Q: What chemical problem does this site pose for a binder?

A: The target is a DUF4129 domain-containing protein from Candidatus Lokiarchaeota, and the site mixes two demands. Greasy patches around Leu16, Ile46, Met49 and Pro76 want to be covered, while charged residues beside them (Lys50, Arg70, Arg113, Glu114, Lys118) want partners or water. A binder has to serve both at once.

Q: What are we starting from?

A: A nanobody, numbered here straight along its chain. Every structure below is a model, and each shift in binding, up or down, is a computed prediction that no experiment has confirmed. Each variant is built on the best design so far, which I'll call the baseline.

Target sequence: MAKKKKGKSTGQSFDLSGKLKNIQTLVLTKRPKEAIAYQYMLFTMICGMKYREAKHPSQSIRDFAMTMVRNHSLNPANVYPFVQEVEHIIYGGRQPDNEAYQRSLERFGEVFREITGKKLPKL
Starting nanobody sequence: QVQLVETGGGLVQAGGSLRLSCVASGGTSSIFKMGWFRQAPGKERDFVAGITFAGNSPYYQDSVKGRFTISRDNAKNTVYLQMNSLKPEDTAVYYCKAALPSSGEYGVLVDVWGRGTLVTVSS

Folding the sequences together gives this model.
């Protein structure tokens, strides 16, 4: 893990750039289901960074998303479609094709922008 | 240096209406979105309504949909919350929030909060 330099002594740094590259690597090595699961993991990490609220292990992926909407102003029009797709792929046995992957990436990008204010870099 | 000032709180009977205003000042051209939260006594602060500045896209907590309307006046750097059909359960301190870009390539949005305005809904 990396620390913030420069006299910011406490706290855990978060290497978002390296983690975004992991999505790209998973796609390039033909592992789109794992790339989509990783998108969700990043969603929970950036939520934790902005809102200081981690996903509890007992929460479903849907329950965590509902908390973000209710308590922290994430737009349900962005968050719910993203999480619903992730849920269907990860837990419903659904096999993603390239179109499903591109759809999930687009939805992740909208949520990413809502939390960071920035466009998702090309992956 | 963005500062937010809420006005328009007060005492109102159930079924009545109230309009809150939040005036933003300082470097307001960088604001990504604004919204309203509320905190009832002994409760956590909850999301009420938000508006994304790109596209002027409003969104709402389910409990206020159809009763509350968020709107924006760019010329006055002001966001409004029109509250209709008020219920005693709407009693709370209402806070305005603005989300701004952080420094850094992949930082999350930074929140700025107003000081709040009290809304009391009597039966």
């Amino acid at each position: 893990m990396a620390k913030k330099k420069k006299g910011k002594s406490t706290g855990q740094s978060f290497d978002l750039s390296g983690k975004l590259k992991n999505i790209q690597t998973l796609v390039l090595t033909k592992r789109p289901k794992e790339a989509i699961a990783y998108q969700y993991m990043l969603f929970t990490m950036i939520c934790g960074m902005k809102y200081r609220e981690a996903k509890h292990p007992s929460q479903s992926i849907r329950d965590f998303a509902m908390t973000m909407v209710r308590n922290h102003s994430l737009n349900p029009a962005n968050v719910y479609p993203f999480v619903q797709e992730v849920e269907h792929i990860i837990y419903g046995g659904r096999q993603p094709d390239n179109e499903a992957y591109q759809r999930s990436l687009e939805r992740f990008g909208e949520v990413f922008r809502e939390i960071t204010g920035k466009k998702l870099p090309k992956l | 240096q963005v500062q937010l000032v809420e006005t328009g709180g007060g005492l109102v009977q159930a079924g009545g209406s109230l309009r809150l205003s939040c005036v933003a000042s300082g470097g307001t051209s960088s604001i990504f979105k604004m919204g309203w939260f509320r905190q009832a006594p002994g409760k956590e602060r909850d999301f009420v309504a938000g508006i994304t500045f790109a596209g002027n896209s409003p969104y709402y907590q389910d409990s206020v949909k159809g009763r509350f309307t968020i709107s924006r006046d760019n010329a006055k750097n002001t966001v409004y919350l029109q509250m209709n059909s008020l219920k005693p359960e709407d009693t709370a301190v209402y806070y305005c929030k603005a989300a701004l870009p952080s420094s850094g390539e992949y930082g999350v949005l930074v929140d700025v909060w107003g000081r709040g305005t009290l809304v009391t809904v009597s039966s």

Q: Begin in CDR3, the binder's longest loop at the interface. Characterise the binding outcome of Gly104→Glu + Tyr106→Asn.

A: In the start, the backbone of Gly104 hydrogen-bonds to the target's Lys118, and the Tyr106 ring lies against Leu16, Ser17, Leu20 and Pro121. The prediction is improved binding, so this variant becomes the baseline. Glu104 keeps the backbone bond, while Asn106 touches only Leu16. Fewer contacts don't explain a gain. Glu104's negative charge near Lys118 may help, but the two mutations came together and neither can take the credit.

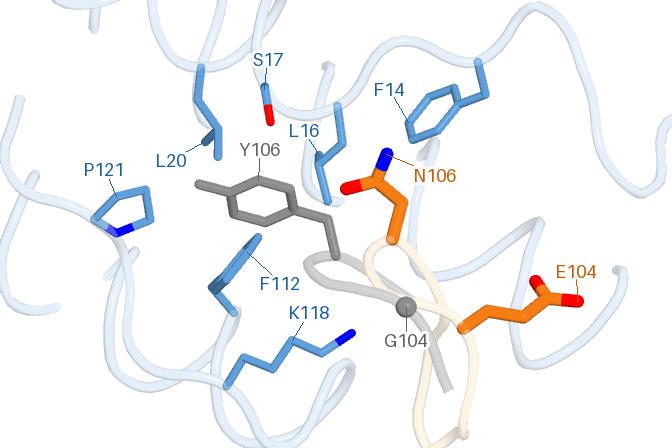
Gly104→Glu and Tyr106→Asn near target residues Leu16, Ser17 and Lys118, with old side chains gray, new ones orange and the target's residues blue. Throughout, dashed lines are the polar contacts of just the one model drawn; a bond that most other predictions lack is treated as absent in the text.

Q: Next, Val108→Pro + Leu109→Lys, also in CDR3. Does it help or hurt?

A: Val108 covers the target's Met49, Lys50 and Ile115. Leu109 sits against Ile115, Thr116 and Gly117, and its backbone hydrogen-bonds to Lys50 and Ile115. The variant hurts, and badly, by prediction; the baseline stays. The model finds no dependable placement for it. A likely reason is that Lys109 brings a positive charge close to the target's Lys50, though the proline may be just as much to blame.

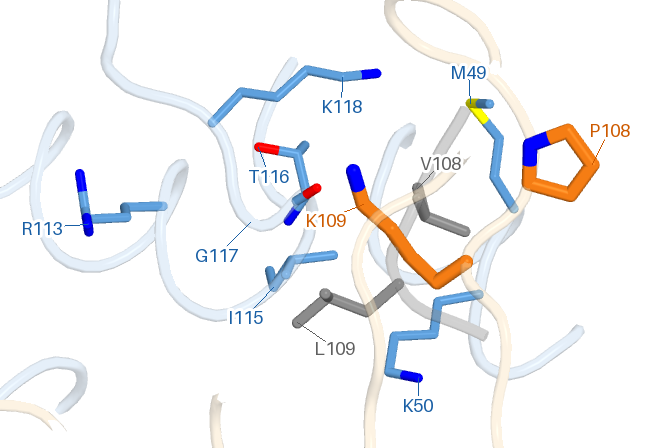
Val108→Pro and Leu109→Lys laid onto the earlier design's pose, near target residues Met49, Lys50 and Ile115.

Q: What happens to binding in the Tyr59→Asn + Glu104→Gln variant?

A: Tyr59, in CDR2, hydrogen-bonds through its side chain to the backbone of the target's Ser73 and rests on Asn75 and Pro76. Glu104 contributes its backbone bond to Lys118. Binding is predicted to go down sharply, and the baseline is kept. No reliable pose emerges, so there are no new contacts to read. Asn59 lacks the aromatic ring that covered Pro76, which may matter; the share owed to Gln104 is unknown.

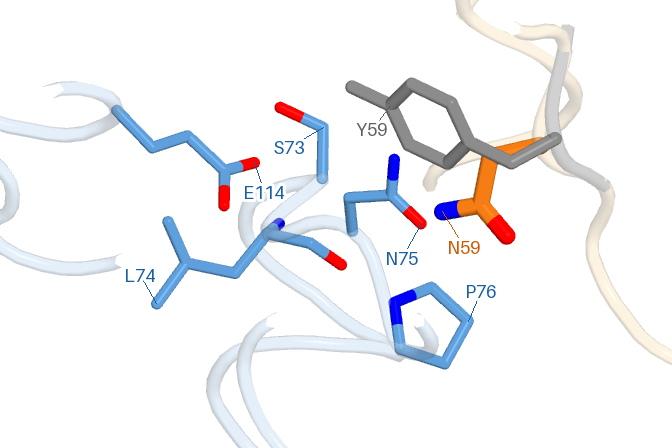
Tyr59→Asn laid onto the earlier design's pose, near target residues Ser73, Asn75 and Pro76.

Q: Now a single mutation in CDR3: characterise the binding outcome of Ala99→Asp.

A: Ala99 has no steady contact with the target. Even so, the forecast is strongly impaired binding, and the baseline doesn't change. The modelled complex loses its definition. The contacts can't explain this. Asp is larger and charged where Ala is small and neutral, so it may disturb the loop itself.

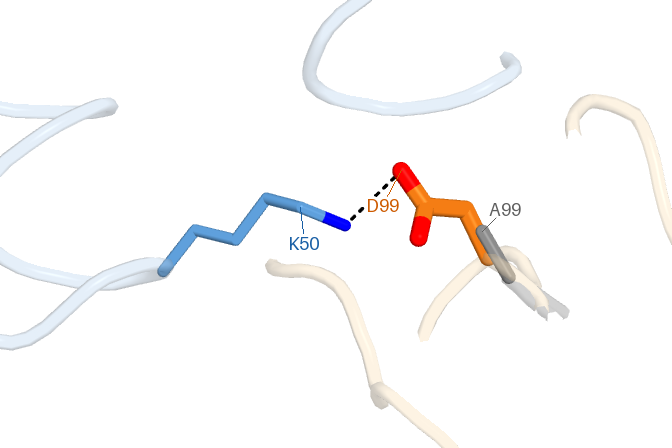
Ala99→Asp, with the target's Lys50 drawn.

Q: Take Lys97→His + Val108→Gln. Helpful or harmful?

A: Lys97, in CDR3, hydrogen-bonds to the target's Ser73 but also sits near Lys50, a like charge. Val108 covers Met49, Lys50 and Ile115. The pair is predicted to be very harmful, and we stay with the baseline. The model can't place this variant with any assurance. Gln108 puts a polar group where a greasy one met Met49, a plausible cost, but the effect of His97 can't be separated from it.

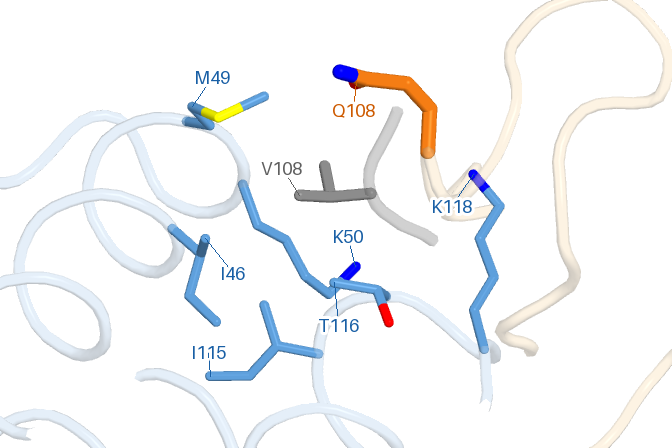
Val108→Gln laid onto the earlier design's pose, near target residues Ile46, Met49 and Lys50.

Q: What does Tyr59→Gln + Gly107→Met do to binding?

A: Tyr59 has the Ser73 backbone bond and the contacts with Asn75 and Pro76 described above. Gly107, in CDR3, only grazes Thr116 and Lys118. Binding likely falls a long way, and the baseline holds. The resulting pose is too uncertain to interpret. Gln59 can still hydrogen-bond but has no ring, which again may be the loss; Met107 adds bulk where there was none, so the blame remains shared.

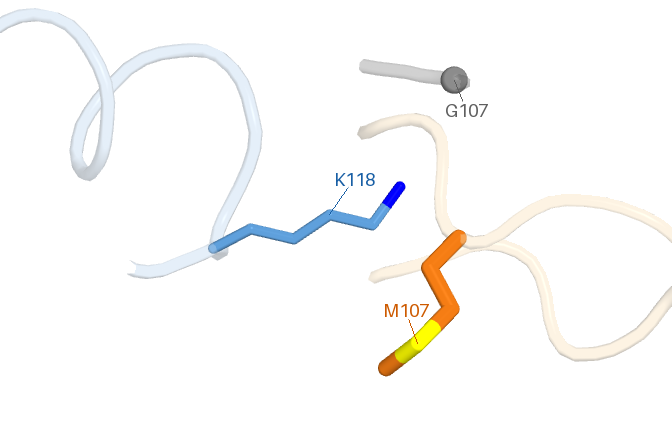
Gly107→Met laid onto the earlier design's pose, near the target's Lys118.

Q: Characterise the outcome of Tyr59→Ser + Glu105→Trp.

A: The same Tyr59 contacts are at stake, along with Glu105 in CDR3, whose backbone hydrogen-bonds to Lys118. Expect heavily impaired binding; the baseline is untouched. Once more the model commits to no arrangement. Ser59 is small and ringless, and Trp105 swaps a negative charge near Lys118 for a bulky aromatic. Either change could be costly.

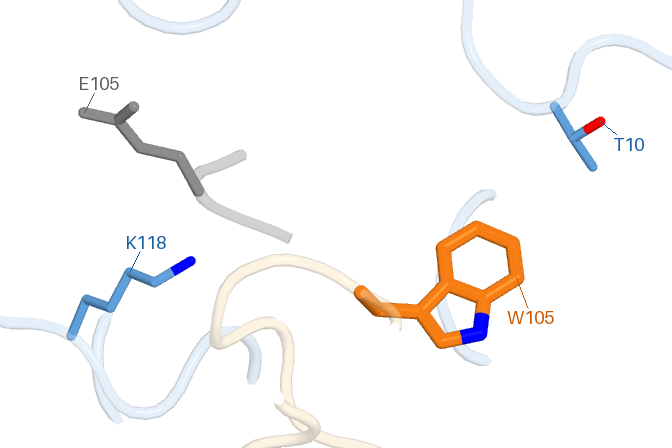
Glu105→Trp laid onto the earlier design's pose, near target residues Thr10 and Lys118.

Q: Does Phe32→Ile + Asn106→Tyr help or hurt?

A: Phe32, in CDR1, lies against the target's Arg113, Glu114 and Gly117, and Asn106 touches Leu16. The variant is predicted to hurt a great deal, so it isn't carried forward. This time the model shows the binder in a different place: Ile32 meets Gln102 and Glu106 of the target, while Tyr106 contacts a new set that includes Val27, Pro32 and Tyr101. Losing the aromatic ring at 32 may loosen the original placement, but restoring Tyr106 could also contribute.

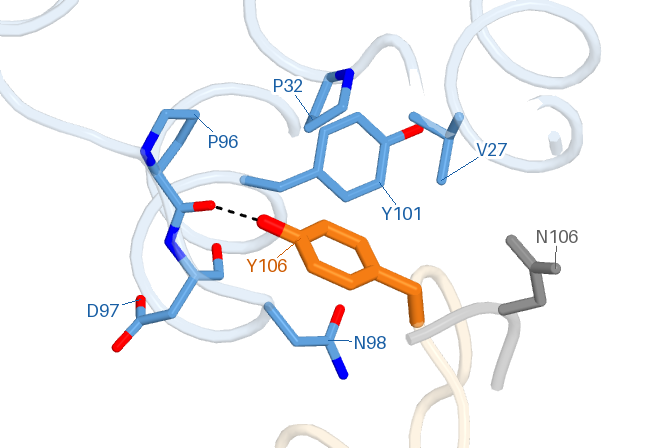
Asn106→Tyr in the new pose with the old binder laid onto it, near target residues Val27, Pro96 and Tyr101.

Q: Then test position 32 alone. What happens in the Phe32→Leu variant?

A: The old contacts are those just given: Arg113, Glu114 and Gly117. Binding likely drops steeply, and the baseline remains. No trustworthy pose comes back. Leu is greasy but not aromatic, like Ile, so the flat ring itself may be what this spot needs.

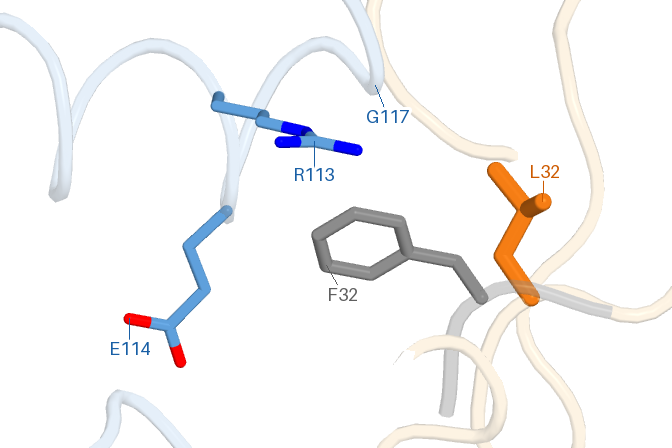
Phe32→Leu near target residues Arg113, Glu114 and Gly117.

Q: Back in CDR3, characterise the binding outcome of Glu105→Ile + Gly107→Ala.

A: Glu105 gives its backbone bond to Lys118, and Gly107 makes slight contact with Thr116 and Lys118. The prediction is severely impaired binding, with no change of baseline. The model leaves the new contacts unresolved. Ile105, like Trp105 before it, removes a negative charge near Lys118, a possible reason; even the small step from Gly to Ala at 107 can't be cleared, though.

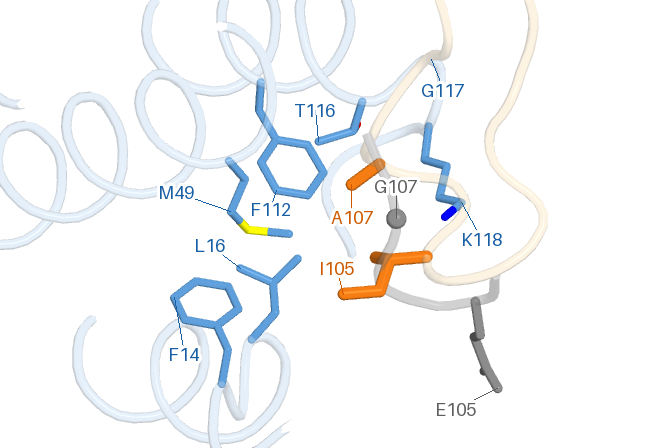
Glu105→Ile and Gly107→Ala laid onto the earlier design's pose, near target residues Thr116, Gly117 and Lys118.

Q: Say whether Tyr59→Gly, on its own, helps or hurts.

A: What goes is the whole Tyr59 side chain, with its bond to the Ser73 backbone and its cover over Asn75 and Pro76. It hurts, by a wide margin in the prediction, and the baseline survives. The placement can't be trusted. With no partner mutation to share the blame, this suggests that the Tyr59 side chain matters in its own right.

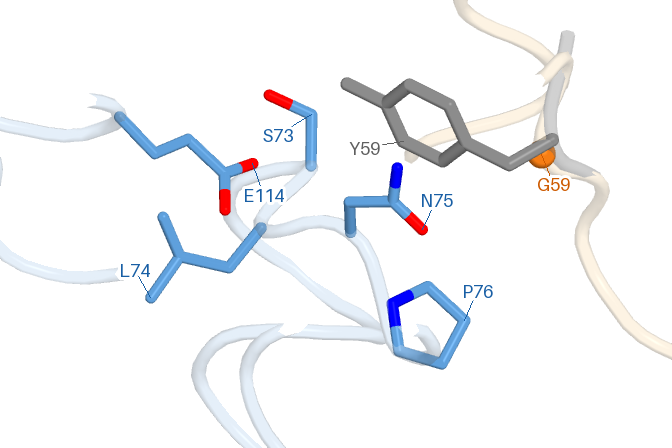
Tyr59→Gly laid onto the earlier design's pose, near target residues Ser73, Asn75 and Pro76.

Q: What about binding in the Asp111→Met variant?

A: Asp111, late in CDR3, forms a salt bridge with the target's Lys50. Binding is expected to go far down, and the baseline stands. The model yields no firm pose. Met is uncharged and can't replace the salt bridge, which probably leaves Lys50 without its partner.

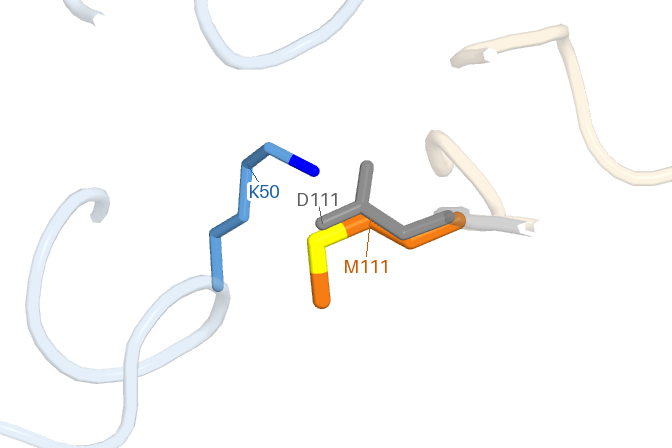
Asp111→Met laid onto the earlier design's pose, near the target's Lys50.

Q: Return to 109 with a smaller residue: characterise the outcome of Leu109→Ala.

A: Leu109 covers Ile115, Thr116 and Gly117, while its backbone bonds to Lys50 and Ile115. Improved binding is predicted, and this variant is the new baseline. Ala109 keeps both backbone bonds and touches only Thr116. Elsewhere, the binder's Lys33 now hydrogen-bonds to the backbone of Glu114, and Phe32 trades Arg113 for Thr116. The smaller side chain may let the CDR1 residues settle closer.

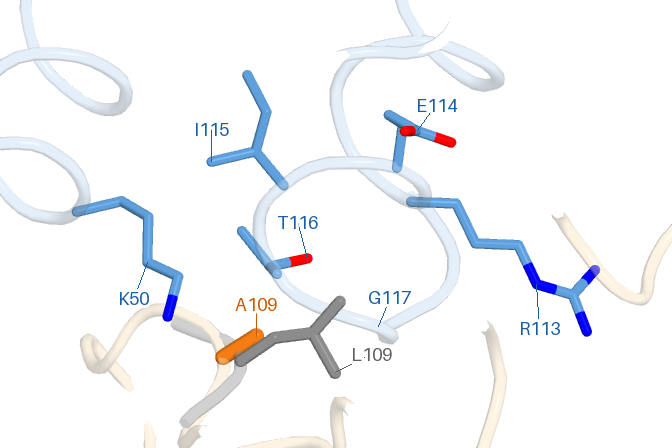
Leu109→Ala near target residues Lys50, Ile115 and Thr116.

Q: On that new baseline, does Pro101→Ile help or hurt?

A: Pro101, in CDR3, rests on the target's Gly117 and Lys118. The mutation is predicted to hurt badly, so it is dropped. The model offers no secure pose. Ile is greasy too, so the loss may lie in proline's rigidity rather than its surface.

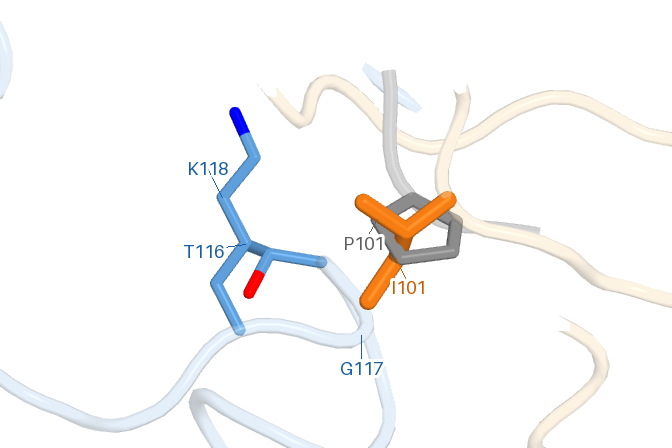
Pro101→Ile laid onto the earlier design's pose, near target residues Thr116, Gly117 and Lys118.

Q: What if Val108 changes as well, giving Pro101→Ile + Val108→Leu?

A: Pro101 has the contacts just named, and Val108 now covers Ile46, Met49 and Lys50. Binding likely goes down, again by a lot, and the baseline is retained. Here a pose does appear, somewhat shifted. Ile101 still reaches Gly117 and Lys118, but Leu108 no longer meets Met49, Lys33 loses its contacts with Glu114 beyond any charge attraction, and Thr52 loses its bond to Asn75. Pro101→Ile already fails alone, so this says little about Leu108.

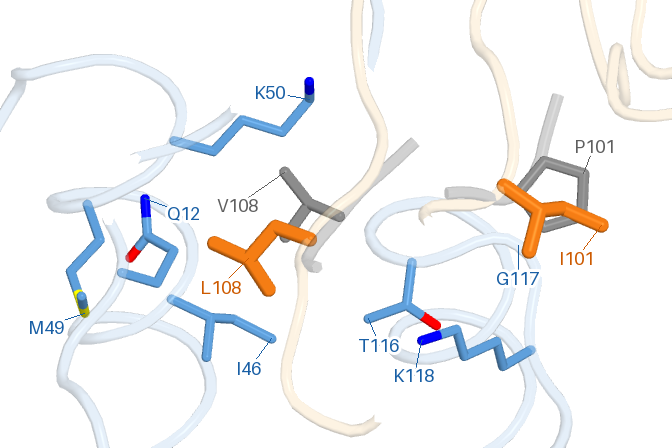
Pro101→Ile and Val108→Leu near target residues Ile46, Met49 and Lys118.

Q: Characterise the binding outcome of Thr52→Tyr + Ala109→Thr.

A: Thr52, in CDR2, hydrogen-bonds to the target's Asn75 and Glu114; Ala109 has its two backbone bonds and touches Thr116. The forecast is greatly impaired binding, and the baseline keeps its place. Yet contacts are gained: Tyr52 keeps both bonds and adds surface, and Thr109 adds side-chain bonds to Lys50 and to the backbone of Ile115. Against that, Lys33 loses its bond to the Glu114 backbone and Phe32 leaves Thr116. Extra bulk at 52 or 109 may push CDR1 away.

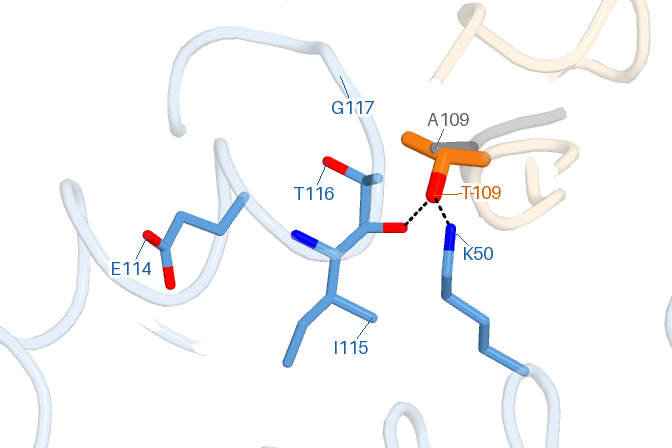
Ala109→Thr near target residues Lys50, Ile115 and Thr116.

Q: Pro101→Glu places a negative charge near Lys118. Helpful or harmful?

A: Pro101 touches Gly117 and Lys118, as before. Harmful, the prediction says, and by a large margin; the baseline is unchanged. Glu101 touches Gly117 but not Lys118, and the same Lys33 and Phe32 contacts disappear, despite two new backbone bonds elsewhere. As with Ile, the loss of proline's rigidity is a possible reason.

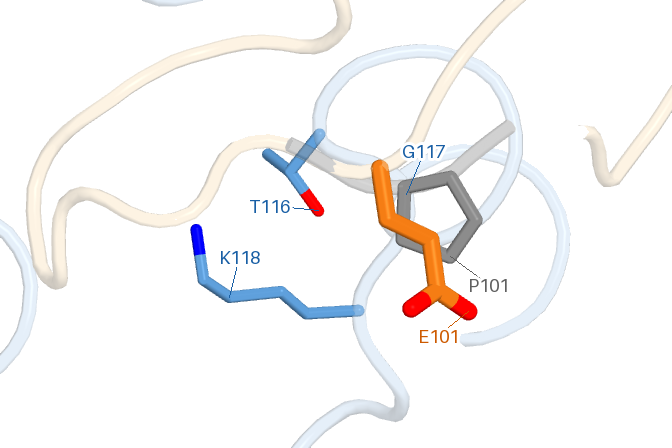
Pro101→Glu near target residues Thr116, Gly117 and Lys118.

Q: So which design comes out best overall?

A: The Leu109→Ala baseline, which carries Gly104→Glu, Tyr106→Asn and Leu109→Ala. It is predicted to bind far better than the start, though its modelled interface earns only moderate confidence. In that model, Asn106 also hydrogen-bonds to Ser17 and to the backbone of Phe14.

Final nanobody sequence: QVQLVETGGGLVQAGGSLRLSCVASGGTSSIFKMGWFRQAPGKERDFVAGITFAGNSPYYQDSVKGRFTISRDNAKNTVYLQMNSLKPEDTAVYYCKAALPSSEENGVAVDVWGRGTLVTVSS

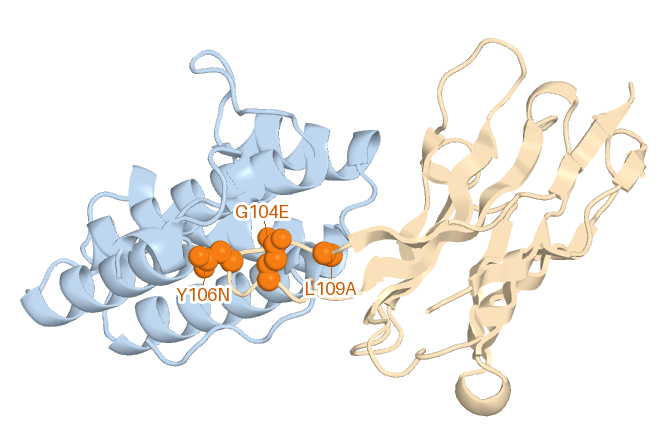
The whole final complex, target pale blue and binder pale orange, with the side chains that differ from the start as orange spheres.

Q: What does this target want from a binder?

A: The predictions favor aromatic rings at two positions: Phe32 over Glu114, Thr116 and Gly117, where Leu alone fails, and Tyr59 over Ser73 to Pro76, where Gly alone fails. They favor a negative charge at Asp111 to pair with the target's Lys50, and proline at 101, where neither Ile nor Glu serves. At 109, a small side chain looks best: Ala beats Leu, while Lys and Thr fail only in company with other mutations.

Other lessons are softer. Val108 suits the greasy patch at Ile46 and Met49, but Pro, Gln and Leu were never tried there alone. Glu105 and Gly107 also look worth keeping, on evidence that is always shared. Glu104 and Asn106 arrived together, so their separate worth is open.

What to avoid, then, is stripping the rings from CDR1 and CDR2, removing Lys50's acidic partner, or putting a charge at Ala99, even though that residue touches nothing. Added contacts are no guarantee either: Thr52→Tyr + Ala109→Thr gains several and is still predicted to bind far worse.